The target is an AraC family transcriptional regulator from Sphingobacteriaceae.

Target sequence: MLKAAKILEEQMTQKFPGVNALATSVQVSPSKLKRDFKKEHGLTPLEYFRTRQIIYITGMLNGRQKTIKELAMMLGFKKISAFSVWYRKISGTDII

Starting binder sequence: SEEELFEEFVKGLNPEQQKVLRENKEEFIKLIREAKENNWSSAKIRKKVEEFMEKLEKQYPKVKKKDFRIIAVEVGYIIREAVANQ

Predicted structure:
């Protein structure tokens, strides 16, 4: 499961790869991945991925390494407002 | 150092989440050191993070469950990186 978590962490600025693709990458069945990942991390692969995205975005903003516009564009949002709404929905925190 | 690692990774948290960890920084740094000194497995790290988070949840009853989920993921990540990079 460490390899699966690392793959998700490396792809935080991309779409969630999907449970089937992730299971193939770490050479286990989808059922085994879901069971073992939740046992190891206490979260589903998707929940873990979204949480790592929140932490990445928050860190880039707090460190002033990227603007809100740059992050919205990296994540595929056409409008900053759509990105802001999505971020608040998944994190419970407003973007400054 | 463990303190530098703490400051680097706590930036991934919002102000309320940072407050929780900063108020418990000494205990968390001791946890990082213990994990490194004993070369904890991933399973051991998860168990110790759960214990730490259970204590924080009792100490901060008004902090939302979603905030604790985010804190727990970052805490586990910091400790895992500290063990992996020694």
């Amino acid at each position: 499961m460490l390899k699966a978590a690392k793959i998700l962490e490396e792809q935080m600025t991309q779409k969630f790869p999907g449970v089937n693709a992730l299971a193939t990458s770490v050479q286990v069945s989808p059922s085994k991945l879901k069971r073992d990942f939740k046992k190891e991390h206490g979260l589903t692969p998707l929940e873990y991925f979204r949480t790592r995205q929140i932490i990445y975005i928050t860190g880039m903003l707090n460190g002033r390494q990227k603007t809100i516009k740059e992050l919205a564009m990296m994540l595929g949002f056409k409008k900053i407002s759509a990105f802001s709404v999505w971020y608040r929905k998944i994190s419970g925190t407003d973007i400054i | 150092s463990e303190e530098e690692l703490f400051e680097e990774f706590v930036k991934g948290l919002n102000p309320e989440q940072q407050k929780v960890l900063r108020e418990n920084k000494e205990e968390f740094i001791k946890l990082i050191r213990e994990a490194k000194e004993n070369n904890w497995s991933s399973a051991k790290i998860r168990k110790k993070v759960e214990e730490f988070m259970e204590k924080l949840e009792k100490q901060y009853p008004k902090v939302k469950k979603k905030d604790f989920r985010i804190i727990a993921v970052e805490v586990g990540y910091i400790i895992r990186e500290a063990v992996a990079n020694q």

All structures and binding outcomes here were computed, and nothing was measured.

The first variant changed binder leucine 21 to methionine and alanine 43 to glutamate, and it outperformed the starting design in silico. Position 21, in helix 2, had no steady target contact either way. In helix 3, Glu43 formed a salt bridge with target Lys39 that alanine could not offer. This charge pairing plausibly helped, although it was not tested alone. Both replacements were kept, making this the parent for further changes.

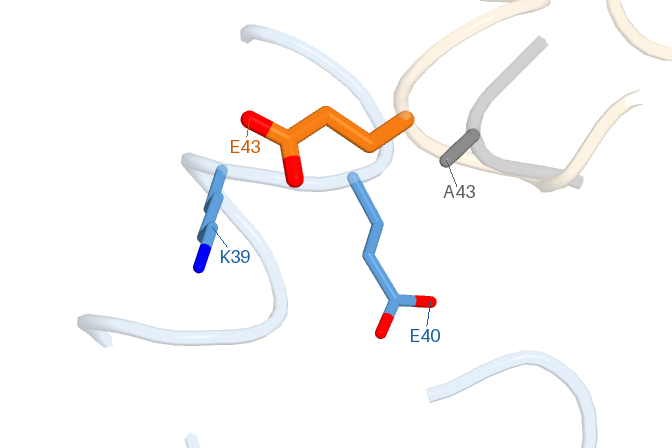
Alanine 43 to glutamate, with the old side chain gray, the new one orange, and target Lys39 and Glu40 blue. Only one of the repeated predictions is pictured each time, with dashes for its possible hydrogen bonds; only those that persist from model to model count as bonds in the text.

Changing arginine 80 to asparagine and glutamate 81 to methionine was predicted to be very harmful. Arg80 had hydrogen-bonded to the backbone of target Glu40 and rested against target His41. Asn80 instead touched target Leu2, and Met81 reached target Lys6, apparently a poor exchange. The parent stayed.

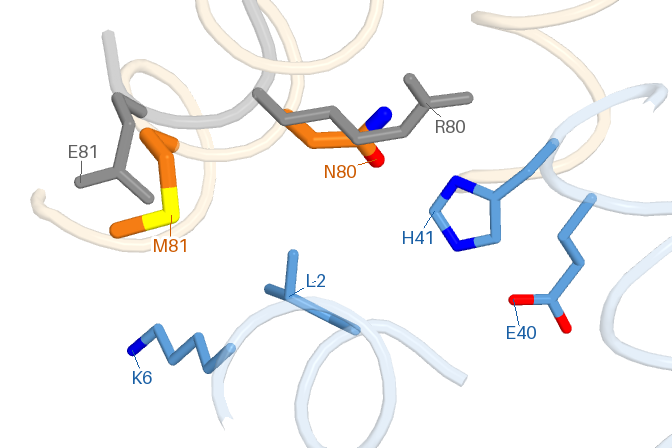
Arginine 80 to asparagine and glutamate 81 to methionine, with target Leu2, Lys6, Glu40 and His41.

Aspartate 67 to serine, in helix 4, was computed to be favorable and was carried forward. Aspartate had made no steady contact, and serine only grazed target Ser91 and Thr93. Elsewhere, binder Ile70 traded target Ile54 for Ser91, and binder Ser42 gained a hydrogen bond to the target's Glu40 backbone. A small, neutral side chain may have let the helix settle better.

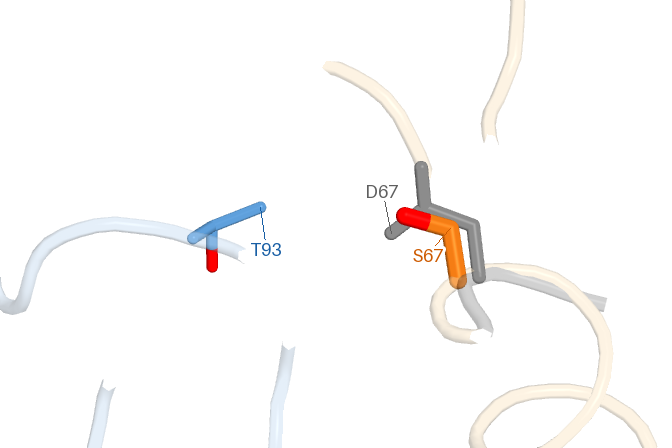
Aspartate 67 to serine, beside target Thr93.

With glutamate 7 to lysine and glutamate 57 to lysine, the design was expected to be a stronger binder, and it became the parent. Neither position, in helices 1 and 3, touched the target steadily before or after, so contacts did not explain the gain.

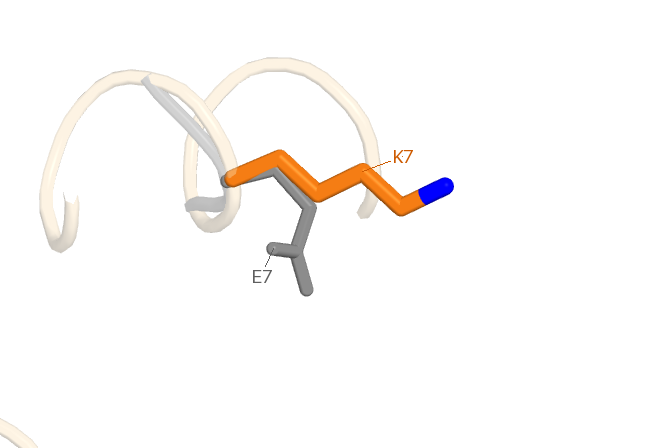
Glutamate 7 to lysine, with no target residue close enough to draw.

Asparagine 14 to leucine with arginine 80 to serine underperformed badly in silico and was dropped. In a binder loop, Leu14 lay against target Thr58 and Thr93 but could not keep asparagine's hydrogen bond to Thr93. The short Ser80 lost arginine's hold on target Glu40 and His41. Either loss could have mattered.

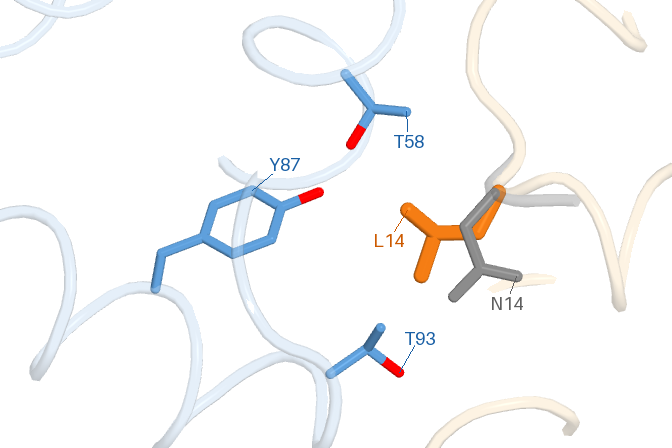
Asparagine 14 to leucine, with target Thr58, Tyr87 and Thr93.

A variant carrying isoleucine 70 to leucine and tyrosine 77 to glutamine was far less likely to bind, by the model, and was discarded. Leu70 met target Thr51 and Ile54 in place of Ile55. Further along helix 4, Gln77 hydrogen-bonded to target Glu9 and Tyr48 but gave up tyrosine's contact with target Arg52. The new polar bonds apparently could not offset the altered packing.

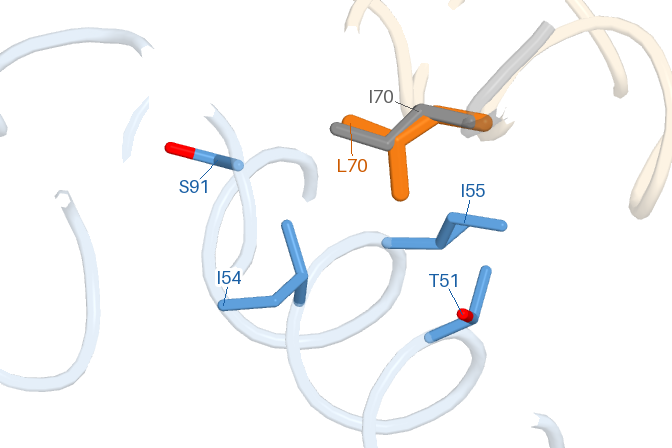
Isoleucine 70 to leucine, among target Thr51, Ile54, Ile55 and Ser91.

Lysine 66 to arginine with tyrosine 77 to isoleucine was computed to be strongly unfavorable, so the parent stood. Arg66 reproduced lysine's contacts, including the hydrogen bond to the backbone of target Lys89. Ile77 kept target Arg52 but no longer reached Glu9. That made position 77 the likelier cause, without isolating it.

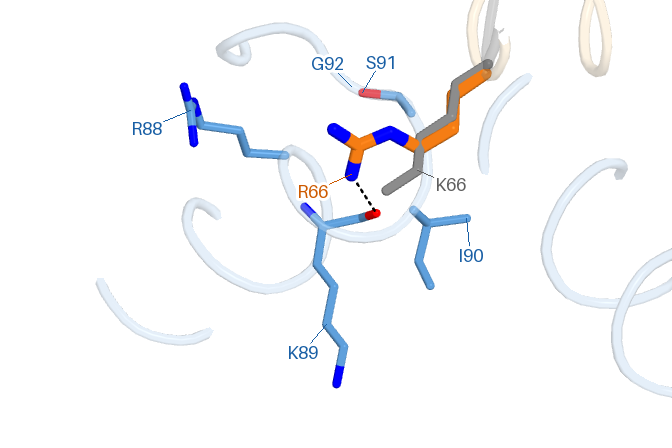
Lysine 66 to arginine, alongside target Arg88 through Gly92.

Together, glutamate 43 to valine and arginine 80 to proline were predicted to do substantial harm, and neither was kept. Valine removed the salt bridge to target Lys39, while proline lost target Glu40 and His41. Lacking a backbone amide hydrogen, proline may also have disturbed helix 4.

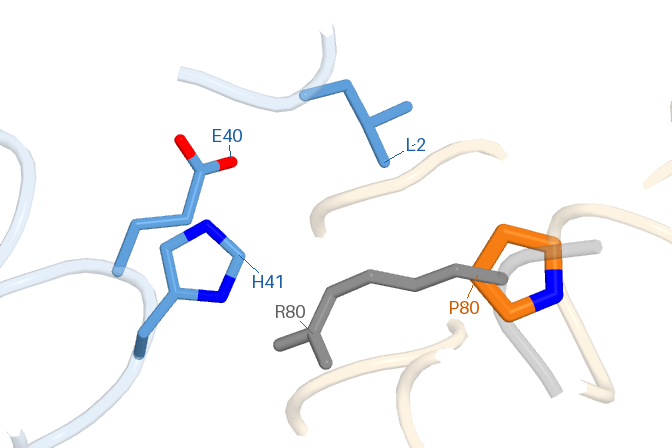
Arginine 80 to proline, with target Leu2, Glu40 and His41.

Lysine 64 to glutamate with isoleucine 70 to asparagine was expected to give a much weaker binder and was set aside. The loop replacement removed a positive charge near target Arg88, but also a hydrogen bond to the target's Gly92 backbone. Asn70 touched target Thr51 instead of Ile55 and Ser91, and its polar amide probably suited this partly hydrophobic patch poorly.

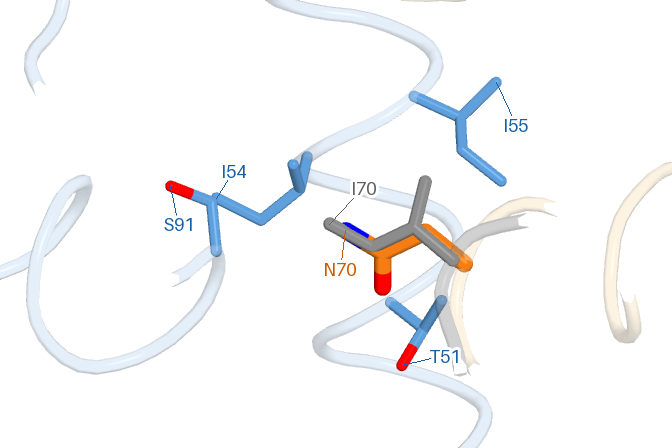
Isoleucine 70 to asparagine, among target Thr51, Ile54, Ile55 and Ser91.

Lysine 11 to serine, in helix 1, was predicted to be harmless, though it did not displace the parent. A backbone hydrogen bond with target Gly59 disappeared, while the one to target Asn62 survived. Because this position bonded through its main chain, the long lysine seemed dispensable.

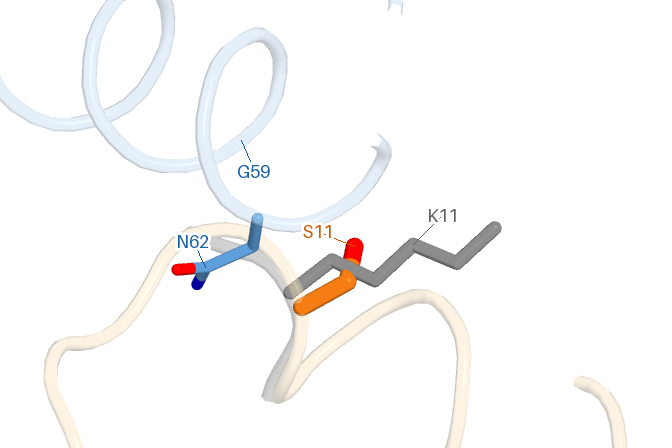
Lysine 11 to serine, near target Gly59 and Asn62.

Leucine 13 to phenylalanine performed about as well as the parent in silico and was not adopted. This loop residue kept its backbone hydrogen bond to target Asn62. Binder Arg69 gained a bond to the backbone of target Ile90, while binder Ser42 lost its bond to target Glu40.

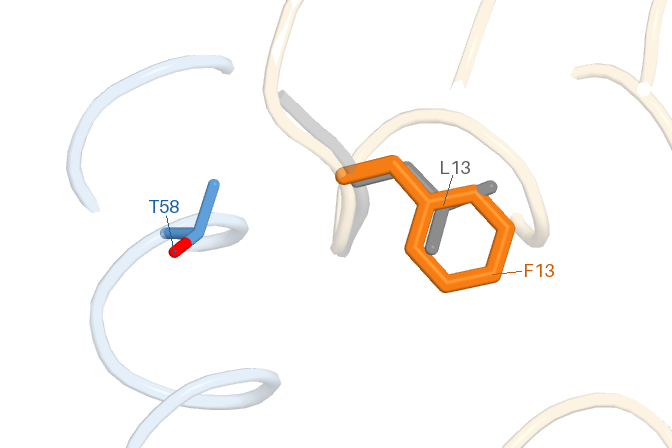
Leucine 13 to phenylalanine, beside target Thr58.

Valine 10 to tryptophan with tyrosine 77 to glutamate was computed to be neutral, leaving the parent in place. Trp10 lost valine's faint contact with target Asn62. Glu77 formed a salt bridge with target Arg52, though it sat near the like-charged target Glu9. The bridge may have compensated for the missing aromatic ring.

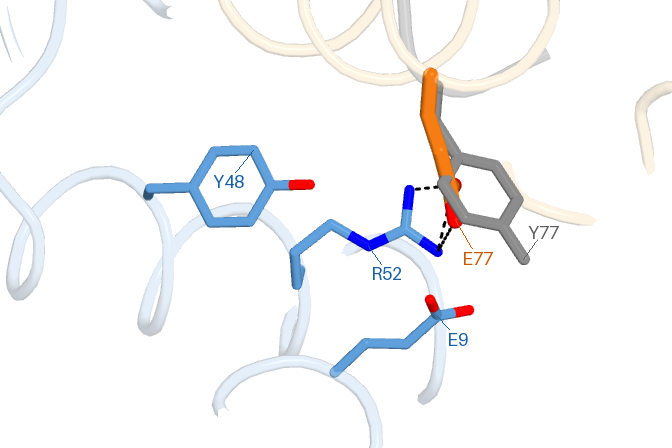
Tyrosine 77 to glutamate, with target Glu9, Tyr48 and Arg52.

Leucine 13 to glutamine and arginine 46 to proline made binding less likely, by the model, and were not retained. Gln13 preserved the backbone bond to target Asn62. Arg46 had stretched along target Lys39 through Gly42 and bonded to the Lys39 backbone, whereas proline touched only Glu40. Lost coverage or strain in helix 3 could have accounted for the decline.

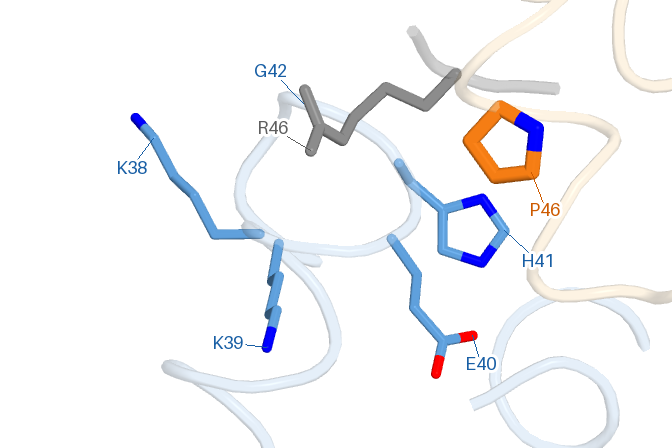
Arginine 46 to proline, alongside target Lys38 through Gly42.

The pairing of serine 42 to lysine and valine 73 to leucine greatly underperformed in silico and was rejected. Lys42 made a salt bridge with target Glu40, but binder Glu43 and Arg46 lost contacts with target Lys39. The larger Leu73 gained target Leu43 and lost Ile55. Extra bulk at either position may have shifted the fit.

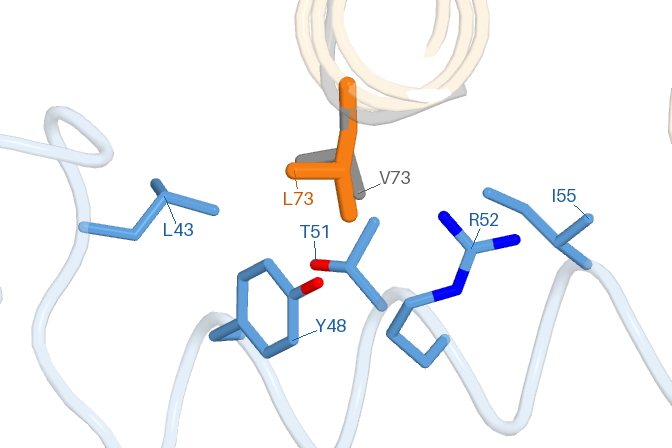
Valine 73 to leucine, among target Leu43, Tyr48, Thr51, Arg52 and Ile55.

Leucine 13 to tyrosine was predicted to be very harmful, and the parent remained. The backbone bond to target Asn62 persisted, but binder Val73 left target Ile55 and binder Ser42 lost its bond to target Glu40. Phenylalanine had been tolerated, so ring size alone was an unlikely cause. The local contacts did not explain why an added hydroxyl cost so much.

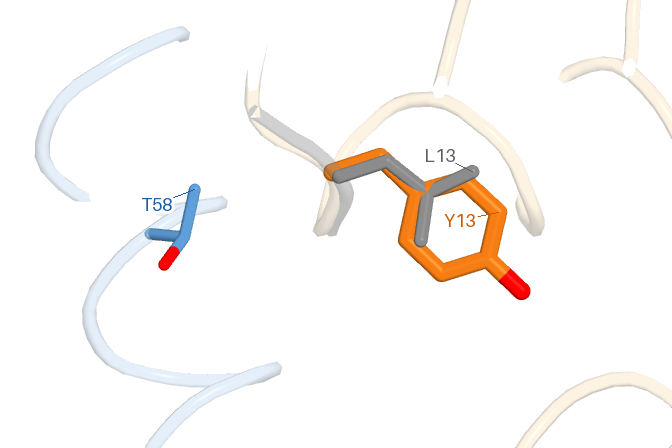
Leucine 13 to tyrosine, beside target Thr58.

Lysine 66 to threonine with arginine 69 to serine was expected to weaken binding and was not carried forward. Thr66 bonded to the target backbone at Ser91 rather than Lys89. Ser69 lost arginine's contact with target Leu43 and only brushed Thr51. The shorter side chains may have lacked the necessary reach.

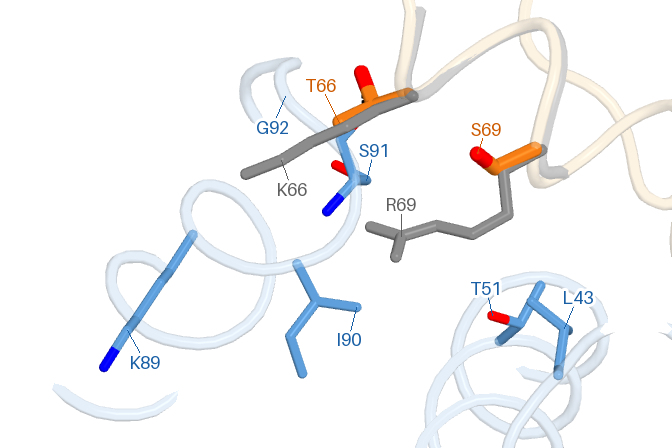
Lysine 66 to threonine and arginine 69 to serine, with target Leu43, Thr51 and Lys89 through Gly92.

Glycine 12 to isoleucine was computed to be unfavorable, so glycine stayed. It had only skimmed target Ile55, Thr58 and Gly59, whereas isoleucine sat against Ile55 and Gly59. However, binder Ser42, Arg46 and Val73 each lost a contact, suggesting that bulk at the end of helix 1 nudged the rest of the interface away.

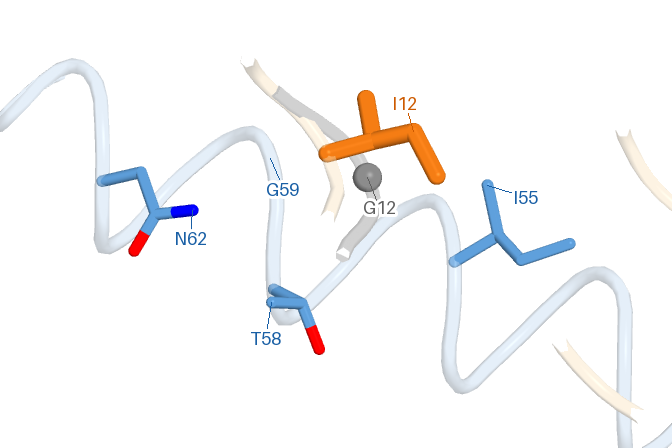
Glycine 12 to isoleucine, with target Ile55, Thr58, Gly59 and Asn62.

Lysine 64 to methionine with tyrosine 77 to tryptophan left the design much less likely to bind, by the model. Met64 lost lysine's bond to the backbone of target Gly92. Trp77 retained target Glu9 and Arg52 and added a hydrogen bond to Glu9, but binder Asn14, Ser42 and Glu43 lost interactions. Either the released loop or the larger ring could have been responsible, and neither replacement was kept.

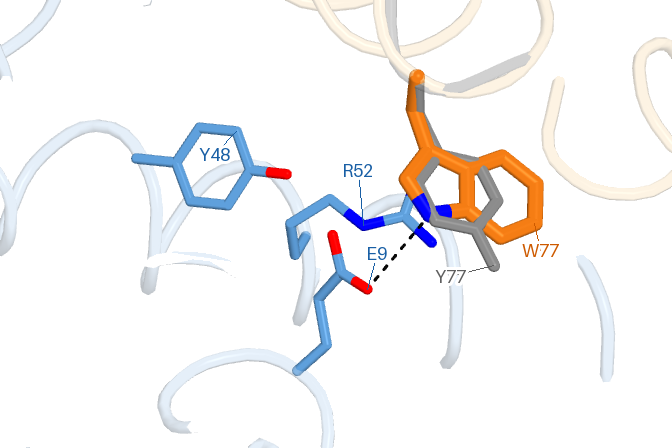
Tyrosine 77 to tryptophan, with target Glu9, Tyr48 and Arg52.

The best design was the fourth variant, which far outperformed the start in silico and had a confidently predicted interface. It carried glutamate 7 to lysine, leucine 21 to methionine, alanine 43 to glutamate, glutamate 57 to lysine and aspartate 67 to serine.

Final binder sequence: SEEELFKEFVKGLNPEQQKVMRENKEEFIKLIREAKENNWSSEKIRKKVEEFMEKLKKQYPKVKKKSFRIIAVEVGYIIREAVANQ

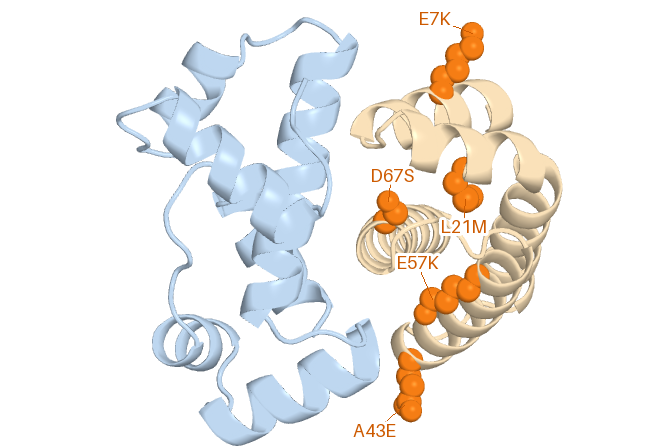
The whole final complex, with the target pale blue, the binder pale orange and side chains that differ from the start as orange spheres.

The predictions favored an interface centered on binder helix 4, with the branched hydrophobic Ile70 and Val73 against target Ile55 and the acidic Glu74 paired with target Arg52. Position 67 did better with serine than aspartate. Tyrosine suited position 77, beside target Glu9 and Arg52, although glutamate was tolerated in one pairing.

Around that center, the favored design used long, charged side chains. Binder Glu43 paired with target Lys39, while binder Arg46, Arg80, Lys64 and Lys66 bonded to the target backbone and Arg69 lay against target Leu43. Binder positions 11 and 13 held target Asn62 through their main chains, and the polar Asn14 bonded to target Thr93.

The clearest things to avoid, by the model, were isoleucine at 12 and tyrosine at 13, each tested alone. Variants that put proline in the contacting helices, shortened the basic side chains that bonded to the target backbone, or reshaped positions 70 and 73 also underperformed, though always with a second replacement present. Overall, the predictions favored adding contacts while preserving the existing fit, since a new hydrogen bond or salt bridge often failed to repay losses elsewhere.